Side-chain swaps in a minibinder against a Sphingomonas I78 family protein

The target was a peptidase inhibitor I78 family protein from Sphingomonas, or possibly one domain of it: MTGPAEPTGPCRVDMSFQMRYVGSEFKMPLREEIQYAANARITRILHLDDPVTKDFRTDRLNILLGEDGKINALTCG

The starting binder had 72 residues: QAFDFDRFMRLARQRDLRGFGEQFRRRIGWLRRQIERLRRRGRSPELIAILEEVMKQFVRFFIEELREALNQ

A model of the two together, with the target as the first chain:
């Protein structure tokens, strides 16, 4: 009963991916779209003012938000 | 000013190079301002490095698309 479309990792973000999404206003439905496109099993929302964690996960998408609620960067880790 | 990726790609494909360059310039300007904001606030060099890498990716992407548009 497992769906073949469920993302499992590894997380992938390339130039066209960044170009498409960075600068977009972040909303929760967009989170799922980006996660699937990046093949990420989990997503972490980070703000530019937040402390940077030291752990790394190959299956995690990080969405880095600015003060205006716009995506400033997408990373894997 | 939201960036419209699909319009950006159409400008390149239609060889509207002035429009293509204008959209890129606006994009780079916006990101540069985010980096400047982080620097002024004394934020972690790791965060600044992440955004600088995104800027390098934008520049590489623009150059690749421009080259393709000129070869059409």

The site ran from a helical stretch of the target bearing M15, Q18, M19 and R20, past V22, to a region of strands and loops that included L48, L64, N72 and the acidic D49 and E67. Three binder helices lay against it. All structures and outcomes described here were computed predictions, and none came from an experiment. Each design was made from the best one so far, called the parent, and compared with it.

1. R27L+R43Y replaced two binder arginines. R27 had touched target M19 and hydrogen-bonded to the V22 backbone, while R43 had formed a salt bridge with target D49. The calculation strongly disfavored the pair. L27 only grazed V22, and Y43 rested on target L48 and D49 without a charge to offer. Either lost polar interaction could have been responsible.

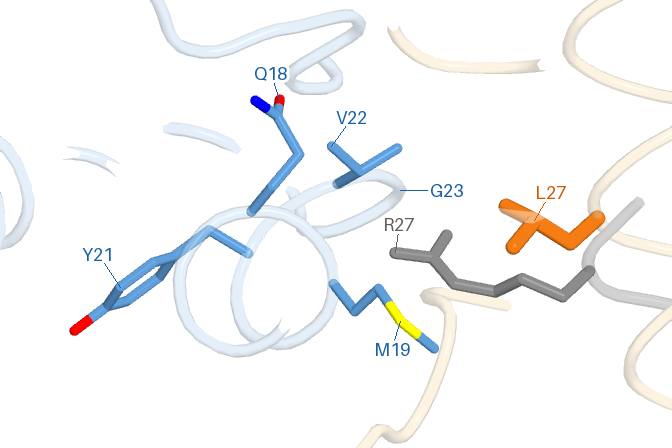
R27L near target M19 and V22, with the old side chain gray, the new one orange and target residues blue. Here and below, any dashes link polar atoms that lie close in one sampled model; some don't hold up in repeat predictions, and the text doesn't count them.

2. In L47F+Q57S, both swaps fell in the third helix, where L47 had touched target L48, V52 and L64, and Q57 had met target M15. The predicted effect was negative. F47 left V52 but reached target H47, L65 and N72, whereas S57 nearly lost M15. The ring may have fitted poorly despite its reach, or serine may have been too short.

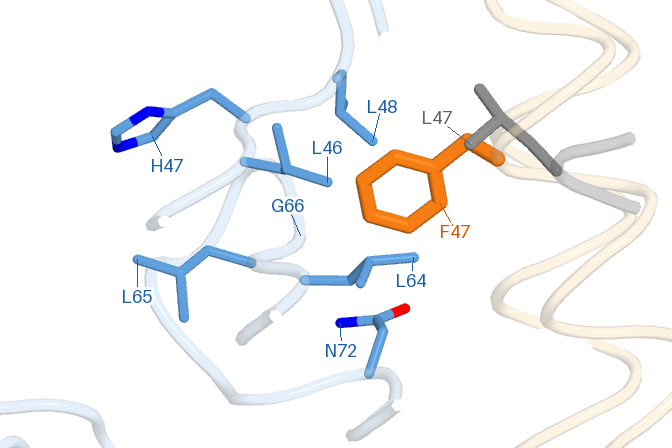
L47F among target H47, L48, L64 and N72.

3. Q34Y put an aromatic ring in the second helix, where glutamine had rested against target N72. It was predicted to destabilize the complex severely. The binder could no longer be placed reliably, so no contacts could explain the result, although crowding near N72 was a possibility.

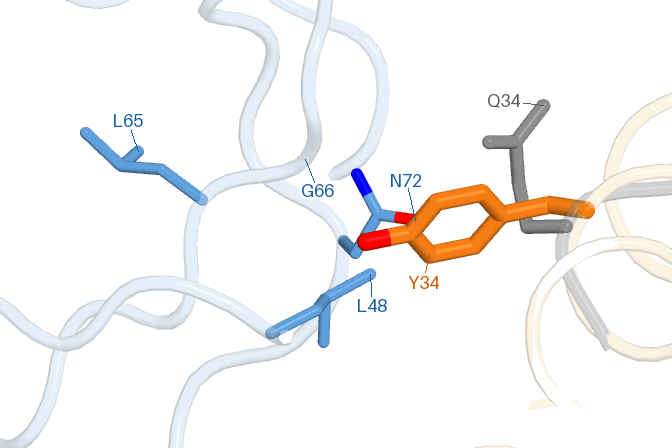
Q34Y laid onto the parent's pose, near target L48, L65 and N72.

4. L47R+Q57E introduced charges at the leucine beside target L48, V52 and L64 and the glutamine beside target M15. The design underperformed in silico. R47 hydrogen-bonded to the target backbone at L46, H47 and L65, and E57 stayed on M15, but binder W30 and Q34 both left target N72. Those losses, or the new acid, may have outweighed the added bonds.

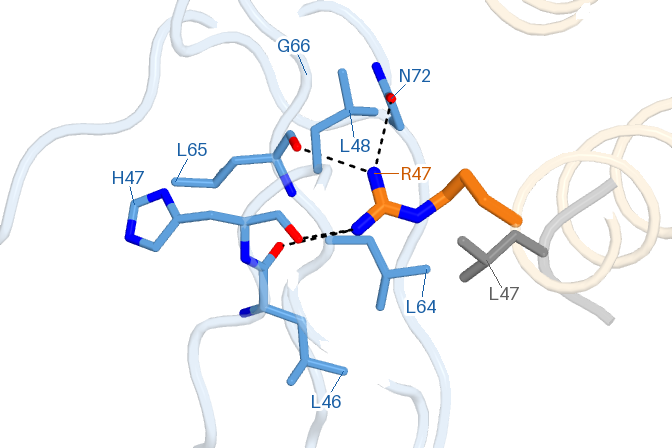
L47R beside target L46, H47, L48 and L65.

5. F58L shortened a third-helix side chain that had lain against target Q18, M19 and V22. The calculation favored it, and it became the parent. L58 kept Q18 and M19. Binder F24 gained contact with M19 as R27 lost it, and binder V54 reached Q18. The smaller hydrophobic residue probably let its neighbors settle closer to the target helix.

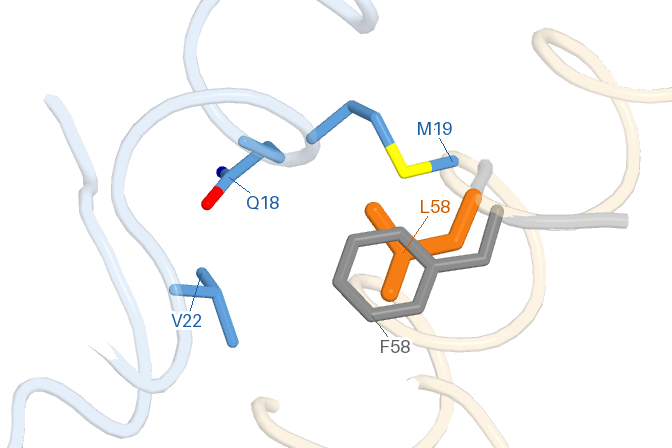
F58L with target Q18, M19 and V22.

6. R27E+R60Q changed the arginine bonded to the backbone of target V22 and another that leaned on target M15. The predicted effect was strongly negative. E27 scarcely reached target M19, Q60 made no lasting contact, and binder D6 lost its salt bridge to target R20. Glutamate's inability to donate a hydrogen bond to a backbone carbonyl was one plausible cause.

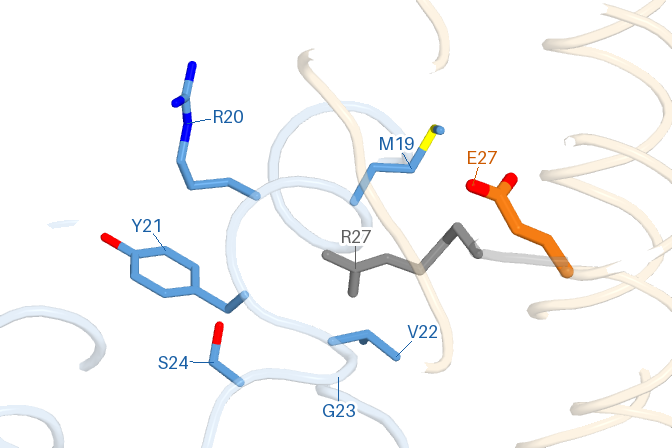
R27E near target M19, R20 and V22.

7. F3L+Q34R altered a loop phenylalanine on target M19 and a glutamine that by now only brushed target N72. This design underperformed badly in silico. R34 gained a hydrogen bond to N72 and a salt bridge with target D68, but binder positions 3, 8 and 24 all lost M19. The new polar links apparently could not replace the hydrophobic cover around that methionine.

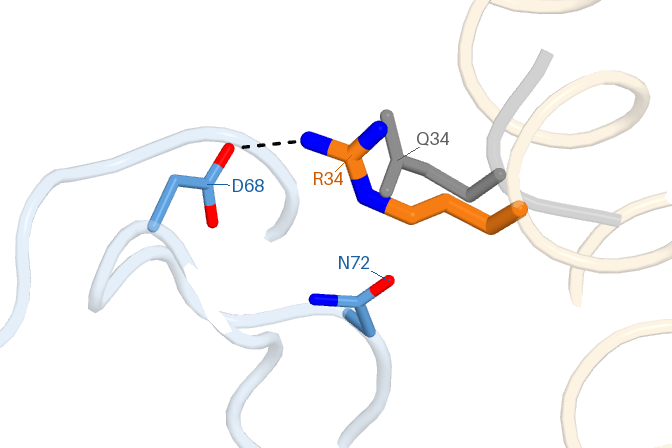
Q34R with target D68 and N72.

8. D6E+E64P lengthened the aspartate paired with target R20 and placed proline where the binder skimmed target M15. The calculation heavily disfavored the combination and yielded no dependable pose. Proline, which lacks a backbone amide hydrogen, may have disrupted the third helix, but its effect could not be separated from that of D6E.

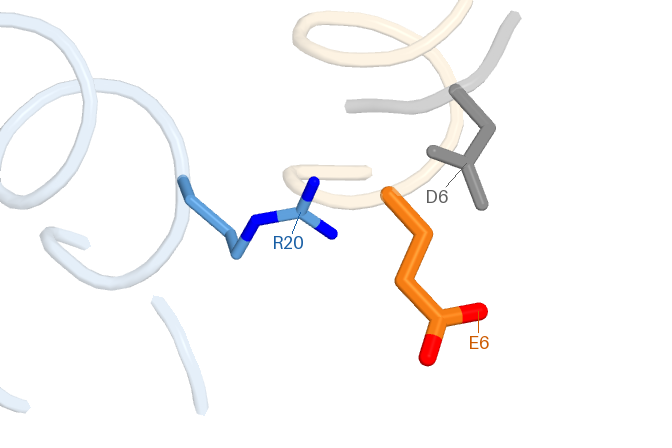
D6E laid onto the parent's pose, beside target R20.

9. R37N+I50F replaced an arginine marginally in reach of target E67 and an isoleucine on target L64. A large destabilization of the complex was predicted. N37 had no stable partner, F50 met target Q18 and A73, and the binder shifted, taking its F3, F8 and F24 off target M19. Accommodating the ring may have forced that movement.

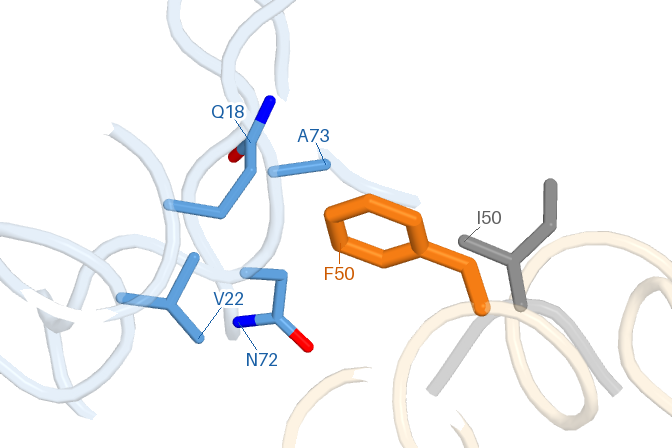
I50F near target Q18 and A73, with the old binder laid onto the new pose.

10. R27K+L47R exchanged the arginine bonded to target V22 and the leucine touching target L48 and V52. The pair was predicted to stabilize the complex and joined F58L in the parent. K27 lay against target M19 and bonded to the backbone of both M19 and V22. R47 bonded to the backbone of target H47 while touching L48 and L64, and binder R41 regained its salt bridge with target D49. Both long, flexible donors seemed suited to exposed carbonyls. Neither could take sole credit, and L47R had fared differently in design 4, with another partner and parent.

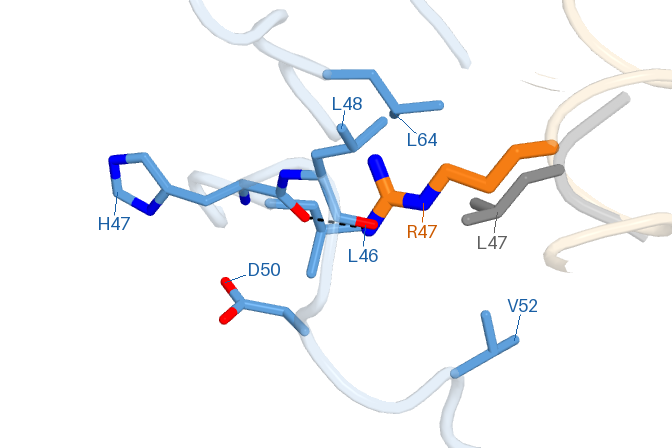
L47R with target H47, L48 and L64.

11. F8R+I50W changed a first-helix residue on target M19 and the isoleucine on target L64. The predicted effect was large and negative. W50 spread across target L46, L64, A73 and T75, but R8 found no steady contact, binder F3 and F5 left M19, and binder D6 parted from target R20. As in design 9, a bulkier residue 50 accompanied a probably costly uncovering of M19.

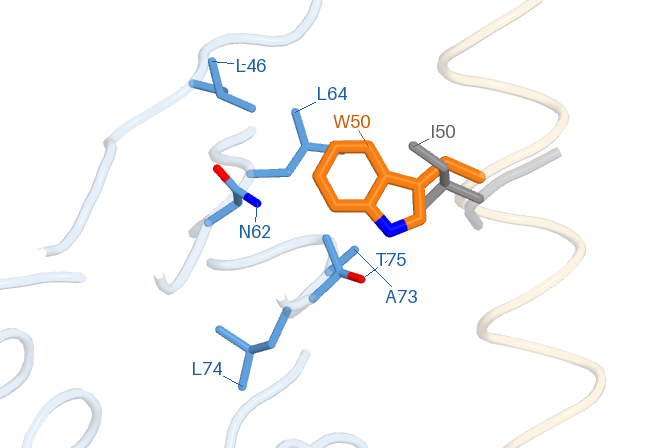
I50W among target L46, L64, A73 and T75.

12. D6A+Q57L removed two polar groups: D6 had paired with target R20, and Q57 had touched target M15 while hydrogen-bonding to Q18. The design was disfavored by the calculation. L57 kept M15, but the salt bridge and hydrogen bond disappeared. With no changes elsewhere, at least one of those links probably mattered.

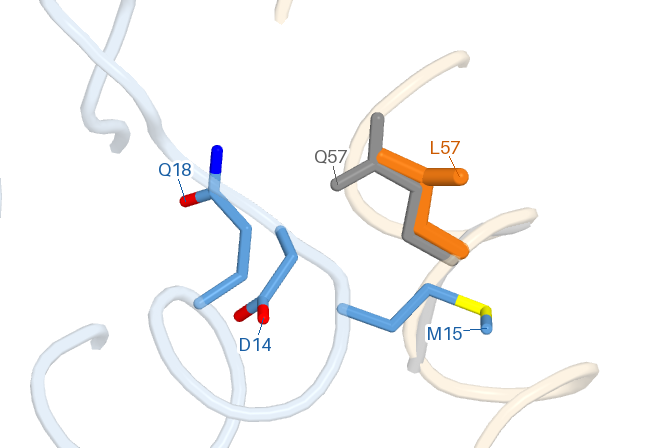
Q57L beside target D14, M15 and Q18.

13. M55R put a charge at a third-helix position with no persistent target contact. The calculation showed no real preference, and the parent was kept. R55 also stayed clear of the target, which probably explained the tolerance. Elsewhere, binder E46 reached target V52 and binder I50 left target L64.

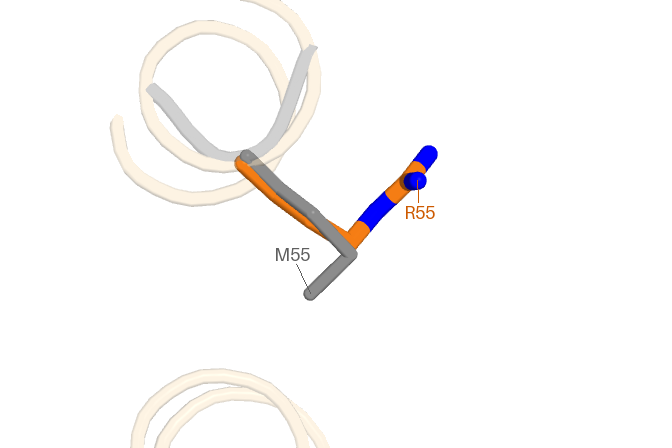
M55R, with no target residue close enough to be drawn.

14. F5W+K27F enlarged the ring on target M19 and R20 and replaced the lysine bonded to the M19 and V22 backbone. It underperformed the parent in silico by a wide margin. W5 retained only M19, while F27 touched V22 but could donate no hydrogen bond. The missing bonds were a likely cause, though tryptophan may have contributed.

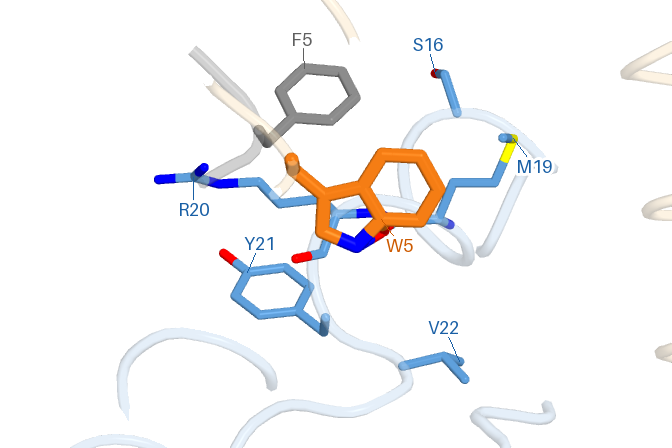
F5W near target S16, M19 and R20.

15. K27I changed only that lysine, the binder's link to the backbone of target M19 and V22. It was strongly disfavored by the calculation. I27 made only glancing contact with V22, binder F8 and F24 lost M19, and binder L58 lost target Q18. This isolated position 27 and suggested that its hydrogen bonds also steadied the surrounding packing.

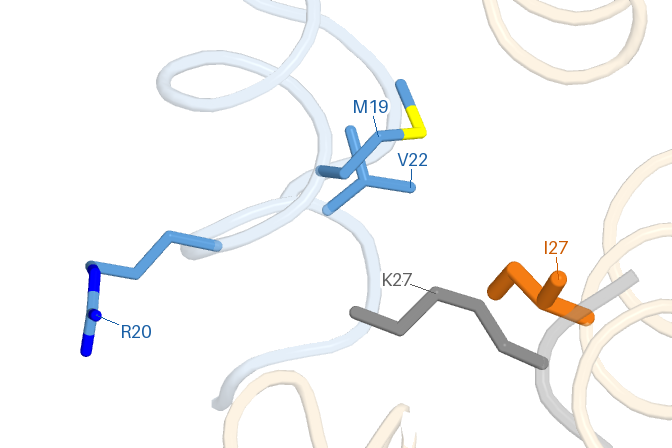
K27I with target M19, R20 and V22.

16. R41K shortened a second-helix residue that had touched target L48 and formed salt bridges with D49 and E67. The predicted effect was about neutral, and the parent stayed. K41 retained only the E67 bridge, so a positive charge near that glutamate appeared to be enough.

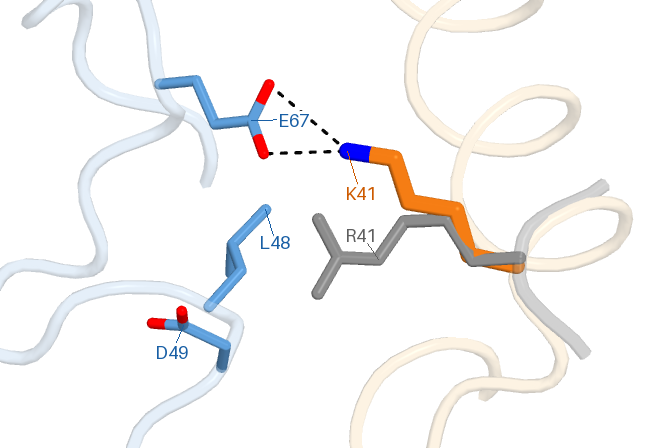
R41K beside target L48, D49 and E67.

17. F5M substituted a flexible chain for the ring lying on target M19 and R20. Predicted binding was essentially unchanged, and the swap was not carried forward. M5 kept both contacts and added target S16, suggesting that hydrophobic contact here did not require an aromatic ring.

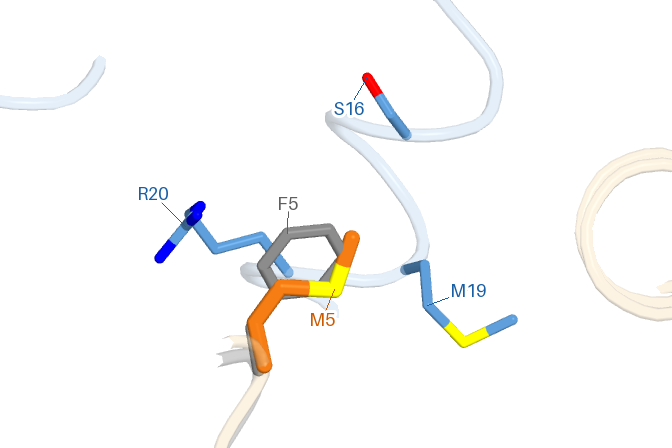
F5M with target S16, M19 and R20.

18. K27R+V54L restored arginine where lysine had bonded to target M19 and V22, and enlarged a valine set against target Q18, V22 and A73. The pair was predicted to destabilize the complex greatly. R27 kept the V22 bond but not the M19 bond. L54 added target M15, while binder L58 lost Q18 and binder R60 lost M15. Since arginine had served in earlier parents, crowding by leucine was plausible, but the lost bond could also have counted.

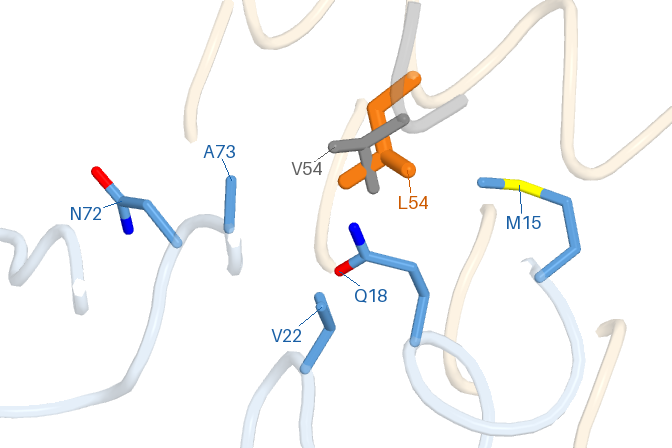
V54L among target M15, Q18, V22 and A73.

19. F5L+R47H replaced the phenylalanine on target M19 and R20 and the arginine that had bonded to target H47 and touched L48 and L64. The calculation sharply disfavored it. L5 made the same contacts as the tolerated M5. The binder's new histidine touched target L48 and V52 and bonded to the D50 backbone instead. That rearrangement seemed the likelier cause, although neither swap was tested alone.

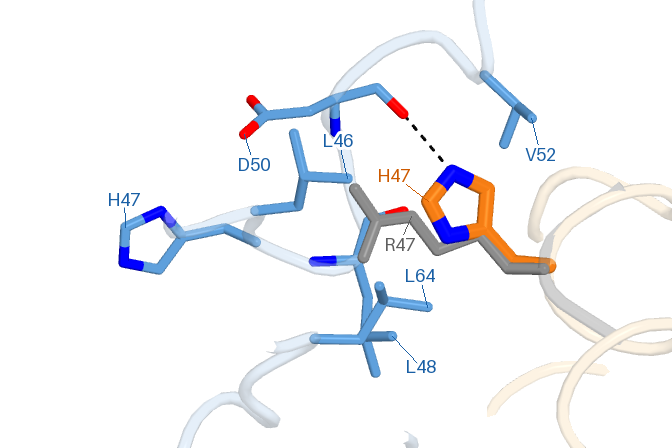
Binder R47H near target H47, L48, D50 and V52.

The best design overall was design 10, which carried R27K+L47R+F58L, far outperformed the start in silico and had a confidently predicted interface: QAFDFDRFMRLARQRDLRGFGEQFRRKIGWLRRQIERLRRRGRSPERIAILEEVMKQLVRFFIEELREALNQ

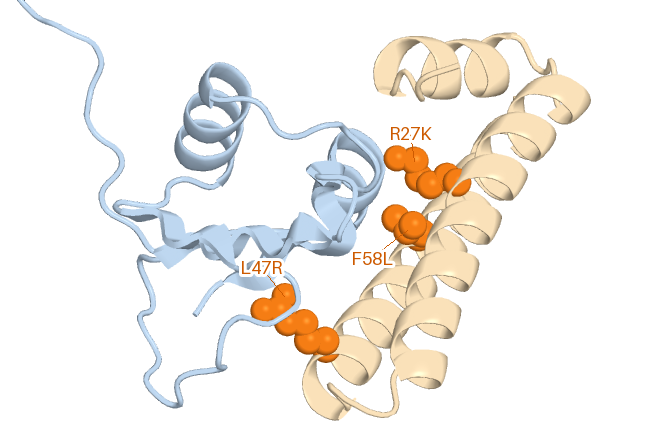
The final complex, with the target pale blue, the binder pale orange and side chains that differ from the start as orange spheres.

The predictions favored a binder that surrounded target M19 with hydrophobic side chains, here F3, F5, F8, F24, L58 and F61. Leucine was preferred to phenylalanine at 58, and methionine was tolerated at 5. Beside this cluster, they favored a long hydrogen-bond donor at binder position 27, where lysine reached the backbone of target M19 and V22. Arginine at 47, favored together with that lysine, similarly engaged the backbone of target H47.

Around these positions, binder W30 covered target V22, G23, K70 and N72, while the compact I50 and V54 supplied further packing. Complementary polar groups completed the modelled interface: binder D6 with target R20, Q57 with target Q18, and R41 and R43 with the acidic patch of target D49 and E67. Lysine also served at 41.

The calculations argued against isoleucine at binder position 27 and tyrosine at 34. On the less certain evidence of paired swaps, they also disfavored other hydrophobic or acidic residues at 27, extra bulk at 50 or 54, histidine at 47, replacement of Q57 and proline in the third helix. New contacts elsewhere did not rescue any design that stripped the aromatic cover from target M19.